# Varying a nanobody against the toxin RelG

The target is the toxin RelG from Bacillota, in a sequence that may cover only one domain of the protein. The site spans a strand near its N-terminus and two helices, mixing hydrophobic side chains with charged ones.

Target sequence: MRYNVVFSKTALKQLKKMDNYTKLMLVNWIEKNLGNCEDPRIYGKALKGNLKNQWRYRVGDYRILCNIEDDKLIILVINVGHRREIYK

Starting binder, a 121-residue nanobody: QVQLQESGGGLVQAGGSLRLSCAASGRTDRANSMGWFRQAPGKEREFVAAIRLSSGSTNYADSVKGRFTISRDNAKNTVYLQMNSLKPEDTAVYYCAASSSLYLEVVVDYWGQGTQVTVSS

Here is the predicted structure of the unmutated complex.
């Protein structure tokens, strides 16, 4: 079983506003670690408590917030941003 | 150094169908995804559909799911967009796009010149 990454409209807007270096760094990380993964939870942590499907990943000073849809094998990227901005 | 040439645009009645083609030439070995964006007058260019060339996985904008199908001819470096059940809101210039990334919706490296699709009510 392999997961596909999909981006929300919000995540796409956030990535569009980033400088090219930061955007490519984050996209390359997602591609390498999540792009065809069998276990999307290995490289991150639950966003809060016992949440099975709301996951976050840490890439330098940036965070990637995802909703994992196991029944569809989808990792939905909901937000991407700097650690100081993304938890608001 | 990747050239993208669209064809198949035109005028069609609502409810009709149209098939767009995009032929890639040049250094096509560097593309990992291809697909389509569109831009209606006065609006930002928006993602429509992508296919990841190694896996064949597809991704669609919500507004076109179930009506549009992206496919690839493995032998010809060509992608197609089959557009069914067309609506007036599908009227736009459709651009072929290609990327070295798996995620065309985030990173586009090459654009085509665009082809007009007009859907009359």
């Amino acid at each position: 079983m392999r997961y596909n990454v999909v981006f929300s409209k919000t995540a796409l807007k956030q990535l569009k506003k980033m400088d090219n270096y930061t955007k490519l760094m984050l996209v390359n990380w997602i591609e390498k670690n999540l792009g065809n993964c069998e276990d999307p939870r290995i490289y991150g942590k639950a966003l809060k408590g016992n949440l099975k499907n709301q996951w976050r990943y840490r890439v330098g000073d940036y965070r990637i917030l995802c909703n994992i849809e196991d029944d569809k094998l989808i990792i939905l990227v909901i937000n991407v941003g700097h650690r100081r901005e993304i938890y608001k | 150094q990747v050239q993208l040439q669209e064809s198949g645009g035109g005028l069609v009645q609502a409810g009709g169908s149209l098939r767009l083609s995009c032929a890639a030439s040049g250094r096509t070995d560097r593309a990992n995804s291809m697909g389509w964006f569109r831009q209606a007058p006065g609006k930002e260019r928006e993602f429509v559909a992508a296919i990841r060339l190694s896996s064949g996985s597809t991704n669609y904008a919500d507004s076109v799911k179930g009506r549009f199908t992206i496919s690839r001819d493995n032998a010809k470096n060509t992608v197609y967009l089959q557009m069914n059940s067309l609506k007036p809101e599908d009227t736009a210039v459709y651009y072929c796009a290609a990327s070295s990334s798996l995620y065309l919706e985030v990173v586009v490296d090459y654009w085509g010149q665009g082809t007009q699709v007009t859907v009359s009510s």

Numbering is sequential along each chain and follows no antibody scheme. All structures and binding effects here are computed, not measured, and may be mistaken.

At the start, the binder's CDR3 loop supplies the packing through Leu102, Tyr103, Glu105, Val106 and Val107. Its CDR2 residue Arg52 hydrogen-bonds to target Asn4 and the backbone of Val5, and its framework Glu44 forms a salt bridge with target Lys16. Every substitution is in the binder, and each design is compared with the current lead, initially the starting sequence.

## Design 1

How does Arg30Leu + Tyr103Asn + Val106Ser, spanning CDR1 and CDR3, fare?

It is far inferior by the score, and no reliable pose emerges. Arg30 has no steady contact in the lead, but Tyr103 packs against target Val5, Phe7, Val27, Ile30 and Glu31, and Val106 against Phe7, Leu15, Lys23 and Val27. Smaller polar side chains probably suit this mostly hydrophobic surface poorly, though the three effects cannot be separated.

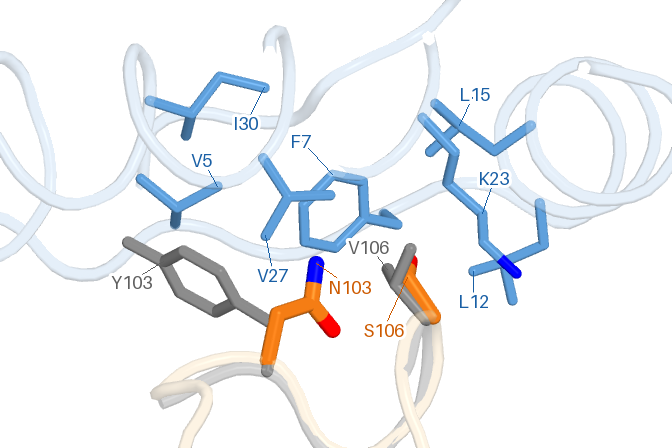
Tyr103Asn and Val106Ser laid onto the earlier pose near target Phe7, Leu15 and Val27, with old side chains gray, new ones orange and target residues blue. In every panel, a dashed line is a polar contact in that particular model; a bond that most other predictions lack is treated as absent in the text.

## Design 2

What does Glu105Thr do in CDR3?

By the score, the design is far inferior, with no dependable placement on the target. Glu105 lies against target Phe7 and Leu12. Threonine is shorter and branches near the backbone, so it may lose that reach or disturb the loop, but these modest contacts hardly explain so large a drop.

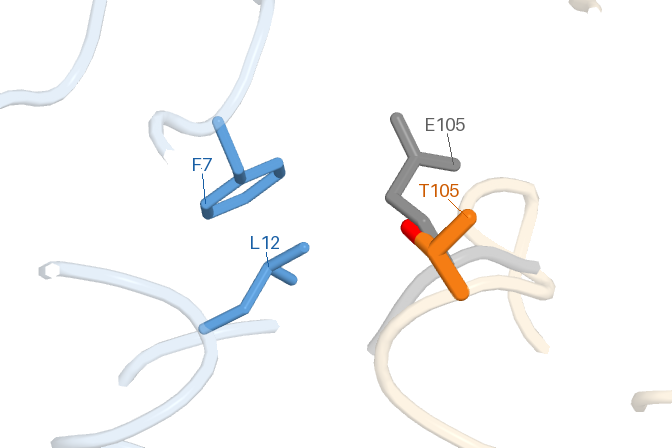
Glu105Thr beside target Phe7 and Leu12.

## Design 3

What follows from Tyr103Pro + Val106Ile + Val107Thr, all in CDR3?

The score rates it far inferior, and its pose is uncertain. Proline removes the ring at 103 and constrains the backbone, isoleucine enlarges 106, and threonine brings a hydroxyl to where Val107 meets target Leu24 and Val27. Any of these could contribute.

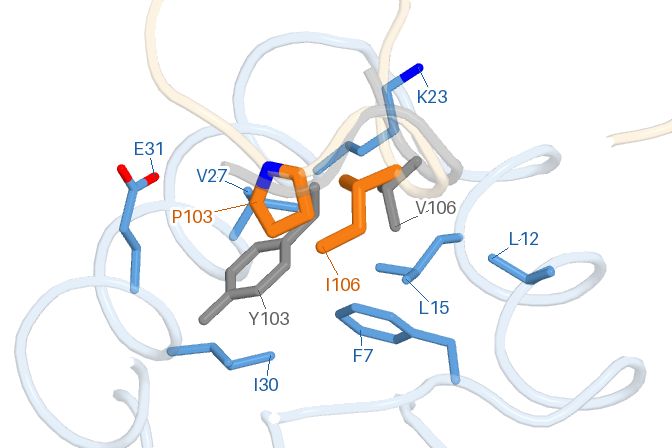
Val106Ile and Tyr103Pro laid onto the earlier pose near target Phe7, Leu15, Val27 and Ile30.

## Design 4

How does Tyr103Arg compare?

This design is far inferior by the score and yields no trustworthy pose. Arginine could in principle pair with target Glu31, but most of the tyrosine's neighbors, including Val5, Phe7 and Ile30, are nonpolar. A flexible, charged chain seems a poor replacement for a flat ring there.

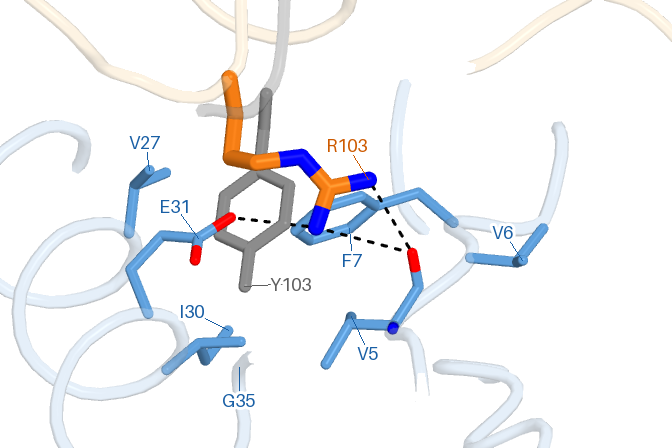
Tyr103Arg among target Val5, Phe7, Ile30 and Glu31.

## Design 5

What is the effect of Val106Leu in CDR3?

It is superior by the score and becomes the current lead. Valine packs on target Phe7, Leu15, Lys23 and Val27. Leucine keeps Phe7 and Leu15, reaches Leu12 and Lys16, and makes a backbone hydrogen bond to Lys23. Its extra length plausibly fills the space beside the helix better. Elsewhere, the binder's framework Asp62 gains a salt bridge with target Lys9, while Glu105 loses its packing on Phe7.

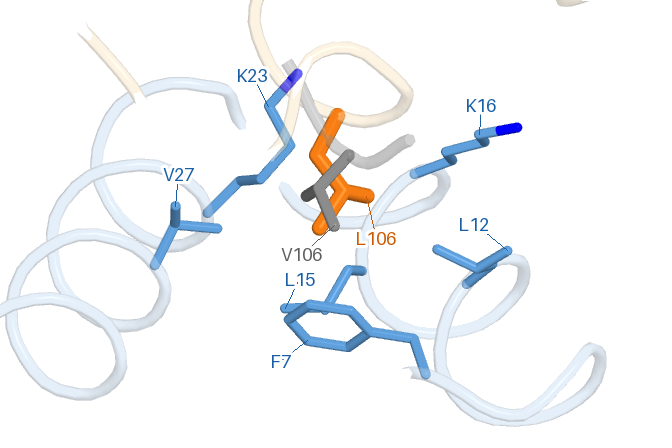
Val106Leu with target Phe7, Leu12, Leu15, Lys16 and Lys23.

## Design 6

Where does Ser57Gly + Ser101Val + Leu106Phe, across CDR2 and CDR3, stand?

It proves far inferior by the score, without a convincing pose. In the lead, Ser57 only grazes target Asn4, while Ser101 hydrogen-bonds to target Glu31, which a valine side chain cannot do. Phenylalanine may also be too bulky for leucine's niche. No single cause is isolated.

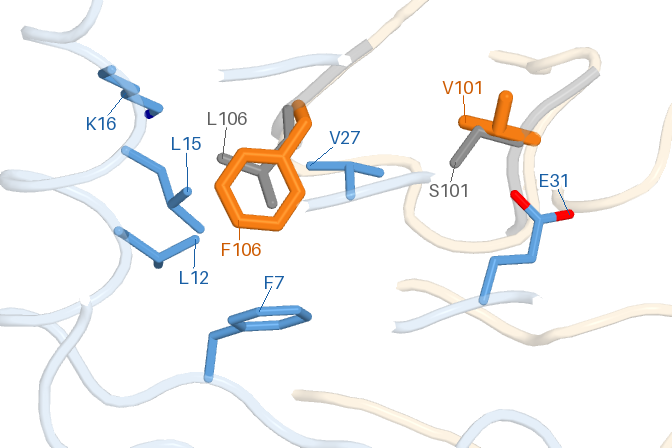
Leu106Phe and Ser101Val near target Phe7, Leu12, Leu15 and Glu31.

## Design 7

What happens with Tyr103Met?

The result is far inferior by the score. Of the tyrosine's partners on the target, methionine retains only Phe7, and the salt bridge from binder Asp62 to target Lys9 also disappears. Hydrophobicity alone appears insufficient, as a thin chain covers less of this patch than a ring does.

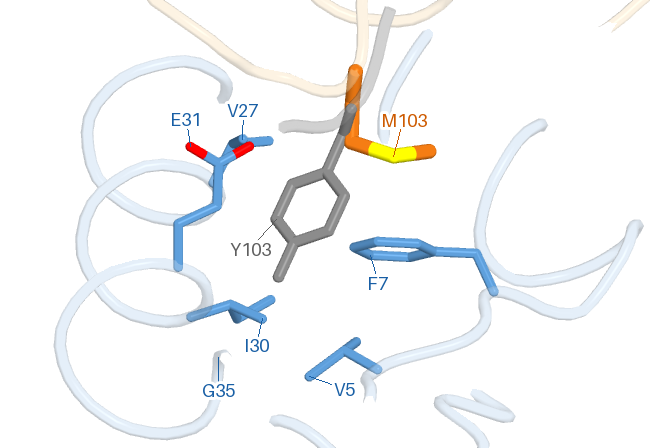
Tyr103Met beside target Val5, Phe7, Val27 and Ile30.

## Design 8

How does Asn32Ser + Leu102Met + Tyr103Phe, in CDR1 and CDR3, perform?

The score marks it as superior, and all three substitutions pass into the new lead. Position 32 makes no steady contact before or after. Met102 keeps leucine's packing and backbone hydrogen bond with target Glu31 and extends to Gly35 in a target loop. Phe103 still covers Val5, Phe7, Ile30 and Glu31, though no longer Val27. The tyrosine hydroxyl therefore looks dispensable, but the gain belongs to the set as a whole.

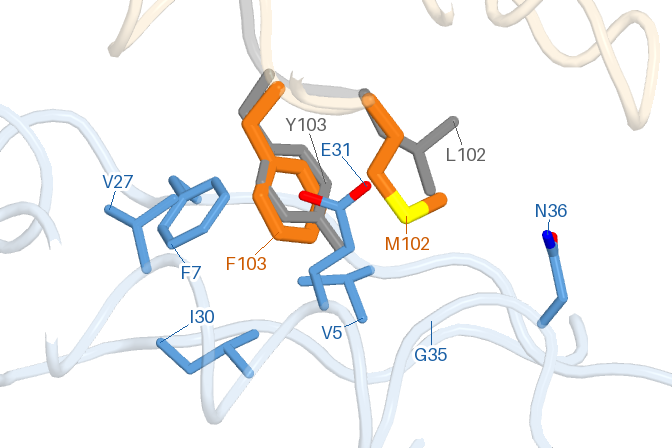
Tyr103Phe and Leu102Met with target Val5, Phe7, Ile30, Glu31 and Gly35.

## Design 9

What does Met102Ala do in CDR3?

It is inferior by the score. Alanine preserves the backbone hydrogen bond and packing with target Glu31 but falls short of Gly35. That suggests the length of the methionine contributes.

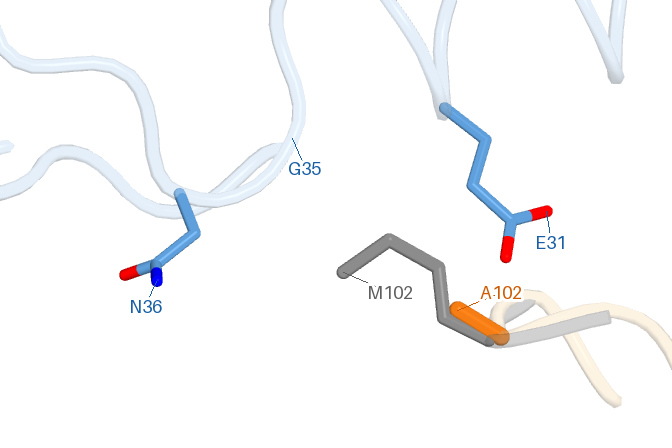
Met102Ala near target Glu31, Gly35 and Asn36.

## Design 10

What comes of Ser57Thr in CDR2?

The design is about level by the score, so the lead keeps serine. Threonine turns a glancing contact with target Asn4 into a hydrogen bond. Such a bond may add little because water can satisfy the same groups.

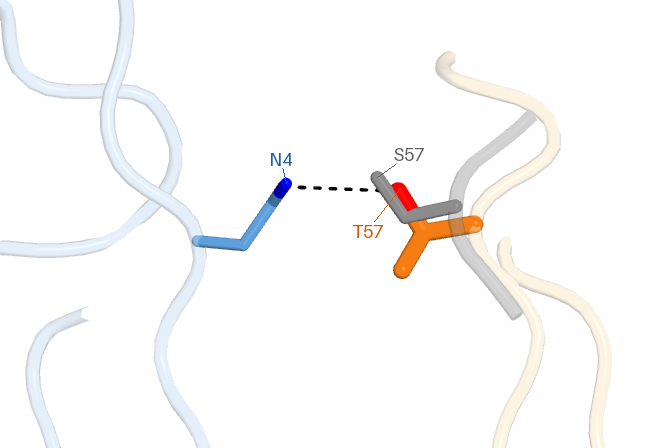
Ser57Thr beside target Asn4.

## Design 11

How does Met102Asn turn out?

By the score it is inferior. The backbone hydrogen bond to target Glu31 survives, but packing on both Glu31 and Gly35 is gone. Together with the alanine result, this points to a preference for a long, nonpolar side chain.

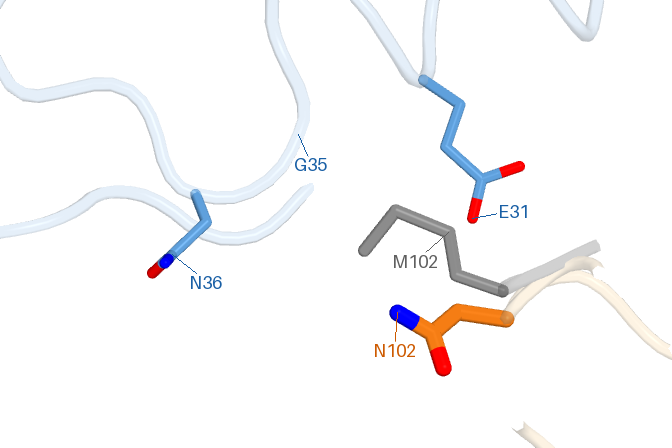
Met102Asn near target Glu31, Gly35 and Asn36.

## Design 12

What is the outcome of Phe103Val?

It is far inferior by the score. Valine touches target Phe7 and Val27 but gives up Val5, Ile30 and Glu31. The pose shifts, and the binder also loses the Ser101 hydrogen bond to Glu31, Met102 packing on Gly35 and Leu106 packing on Phe7. The ring seems to position the surrounding loop as well as making its own contacts.

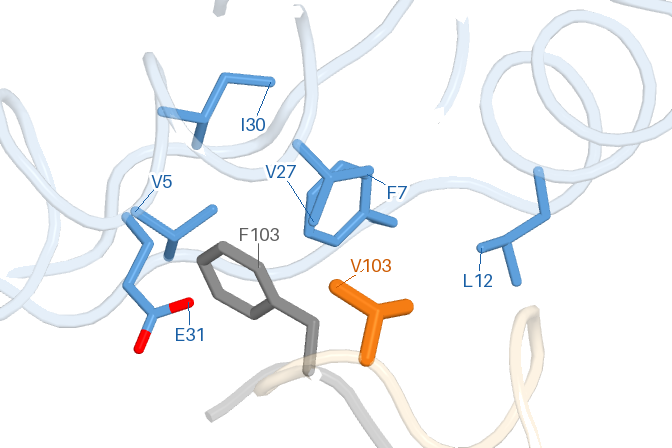
Phe103Val among target Val5, Phe7, Val27, Ile30 and Glu31.

## Design 13

How does the CDR3 combination Ser101Thr + Glu105Trp + Leu106Gly compare?

The score places it as far inferior, and no pose can be trusted. Glycine removes the leucine that in this lead packs on target Phe7, Leu12, Leu15, Lys16 and Val27. Tryptophan adds bulk where Glu105 meets Leu12, and threonine adds a methyl beside the hydroxyl that bonds to Glu31. Losing leucine is a plausible cause, but it is not tested alone.

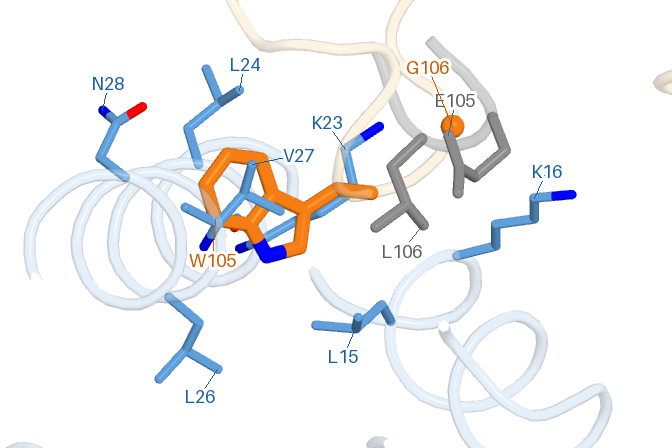
Glu105Trp and Leu106Gly laid onto the earlier pose near target Leu15, Lys16, Lys23 and Val27.

## Design 14

What does Phe103Lys bring?

The design is far inferior by the score and has no well-defined pose. Like arginine, lysine replaces the ring with a charged chain beside target Val5, Phe7 and Ile30. Any attraction to Glu31 apparently fails to compensate.

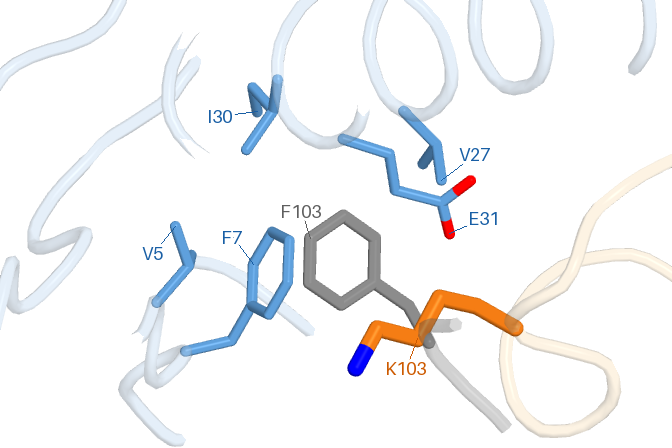
Phe103Lys near target Val5, Phe7, Ile30 and Glu31.

## Design 15

How does Met102Ser + Phe103Met + Glu105Met fare in CDR3?

Far inferior by the score, it finds no reliable placement. Serine shortens the side chain that reaches target Gly35, the ring at 103 is lost, and the residue against target Leu12 loses its charge. The first two changes echo earlier setbacks, so little can be inferred about Met105.

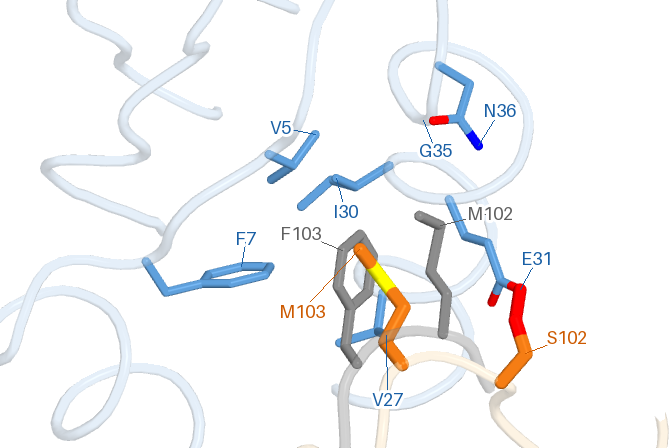
Phe103Met and Met102Ser near target Phe7, Ile30, Glu31 and Gly35.

## Design 16

What results from Ser57Ile + Phe103Asn + Leu106Thr?

This combination is far inferior by the score, with its pose unresolved. Both binder side chains that pack on target Phe7 become smaller and polar, which probably undermines the hydrophobic center of the interface. Any effect of isoleucine near target Asn4 is masked.

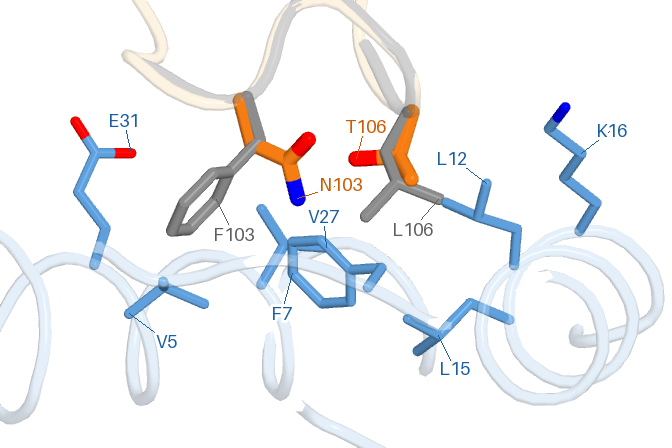
Phe103Asn and Leu106Thr laid onto the earlier pose near target Phe7, Leu12, Leu15 and Val27.

## Design 17

What is the effect of Ser57Phe in CDR2?

By the score it is superior, and it takes over as the current lead. Where serine only brushes target Asn4, phenylalanine packs across Asn4, Val6 and Ile74 on the target's strands. Covering this partly nonpolar surface seems to be worth more than the hydrogen bond threonine offers.

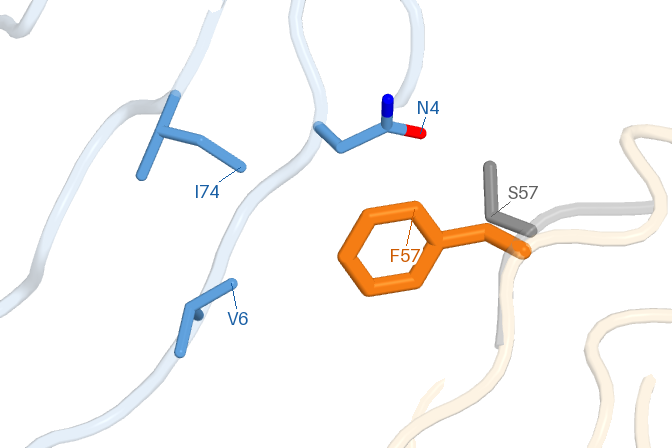
Ser57Phe with target Asn4, Val6 and Ile74.

## Design 18

Where does Arg52Val + Phe103Leu + Glu105Asp, across CDR2 and CDR3, stand?

It is far inferior by the score and gives no dependable pose. Valine cannot reproduce the hydrogen bond from Arg52 to the backbone of target Val5, and leucine lacks the flat ring at 103. Aspartate shortens Glu105, which by now only skims target Phe7, Leu12 and Lys16. The separate contributions remain unknown.

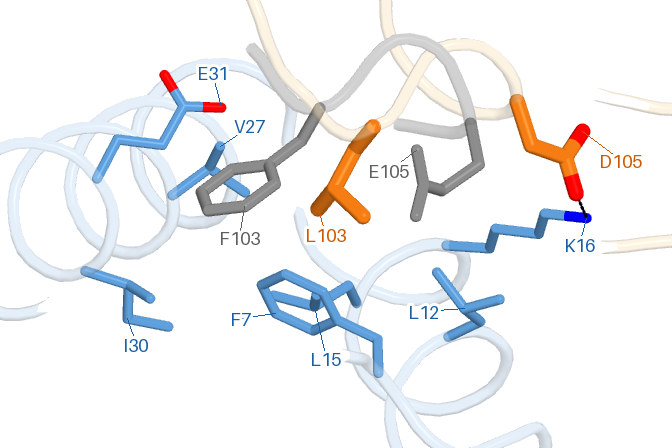
Phe103Leu and Glu105Asp near target Phe7, Leu12, Lys16 and Ile30.

## The best design

Design 17 is the best overall and is far superior to the start by the score, with a confidently predicted interface. It carries Asn32Ser + Ser57Phe + Leu102Met + Tyr103Phe + Val106Leu.

Final sequence: QVQLQESGGGLVQAGGSLRLSCAASGRTDRASSMGWFRQAPGKEREFVAAIRLSSGFTNYADSVKGRFTISRDNAKNTVYLQMNSLKPEDTAVYYCAASSSMFLELVVDYWGQGTQVTVSS

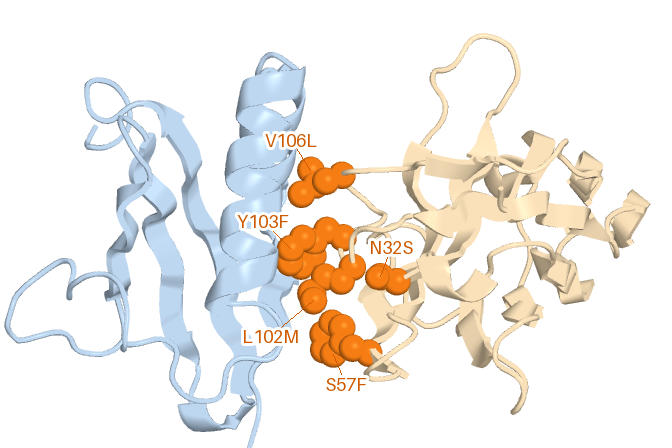
The whole final complex, with the target pale blue, the binder pale orange and side chains that differ from the start as orange spheres.

## What this target wants from a binder

The predictions favor two hydrophobic CDR3 side chains meeting at target Phe7. Binder position 103 needs an aromatic ring, phenylalanine or tyrosine, over target Val5, Phe7, Ile30 and Glu31. At 106, leucine is preferred to valine and reaches along the helix bearing Leu12, Leu15 and Lys16.

Around that center, they favor a long nonpolar side chain at 102, with methionine reaching target Gly35, and phenylalanine at 57 over target Asn4, Val6 and Ile74. The modelled interface also includes binder Val107 on target Leu24 and polar links from Arg52 to the Val5 backbone, Ser101 to Glu31 and Asp62 to Lys9, although none of these binder residues is varied alone.

The predictions argue against charged or non-aromatic residues at 103 and short ones at 102. They also counsel caution with Glu105, where threonine is very costly despite the glutamate's light contacts.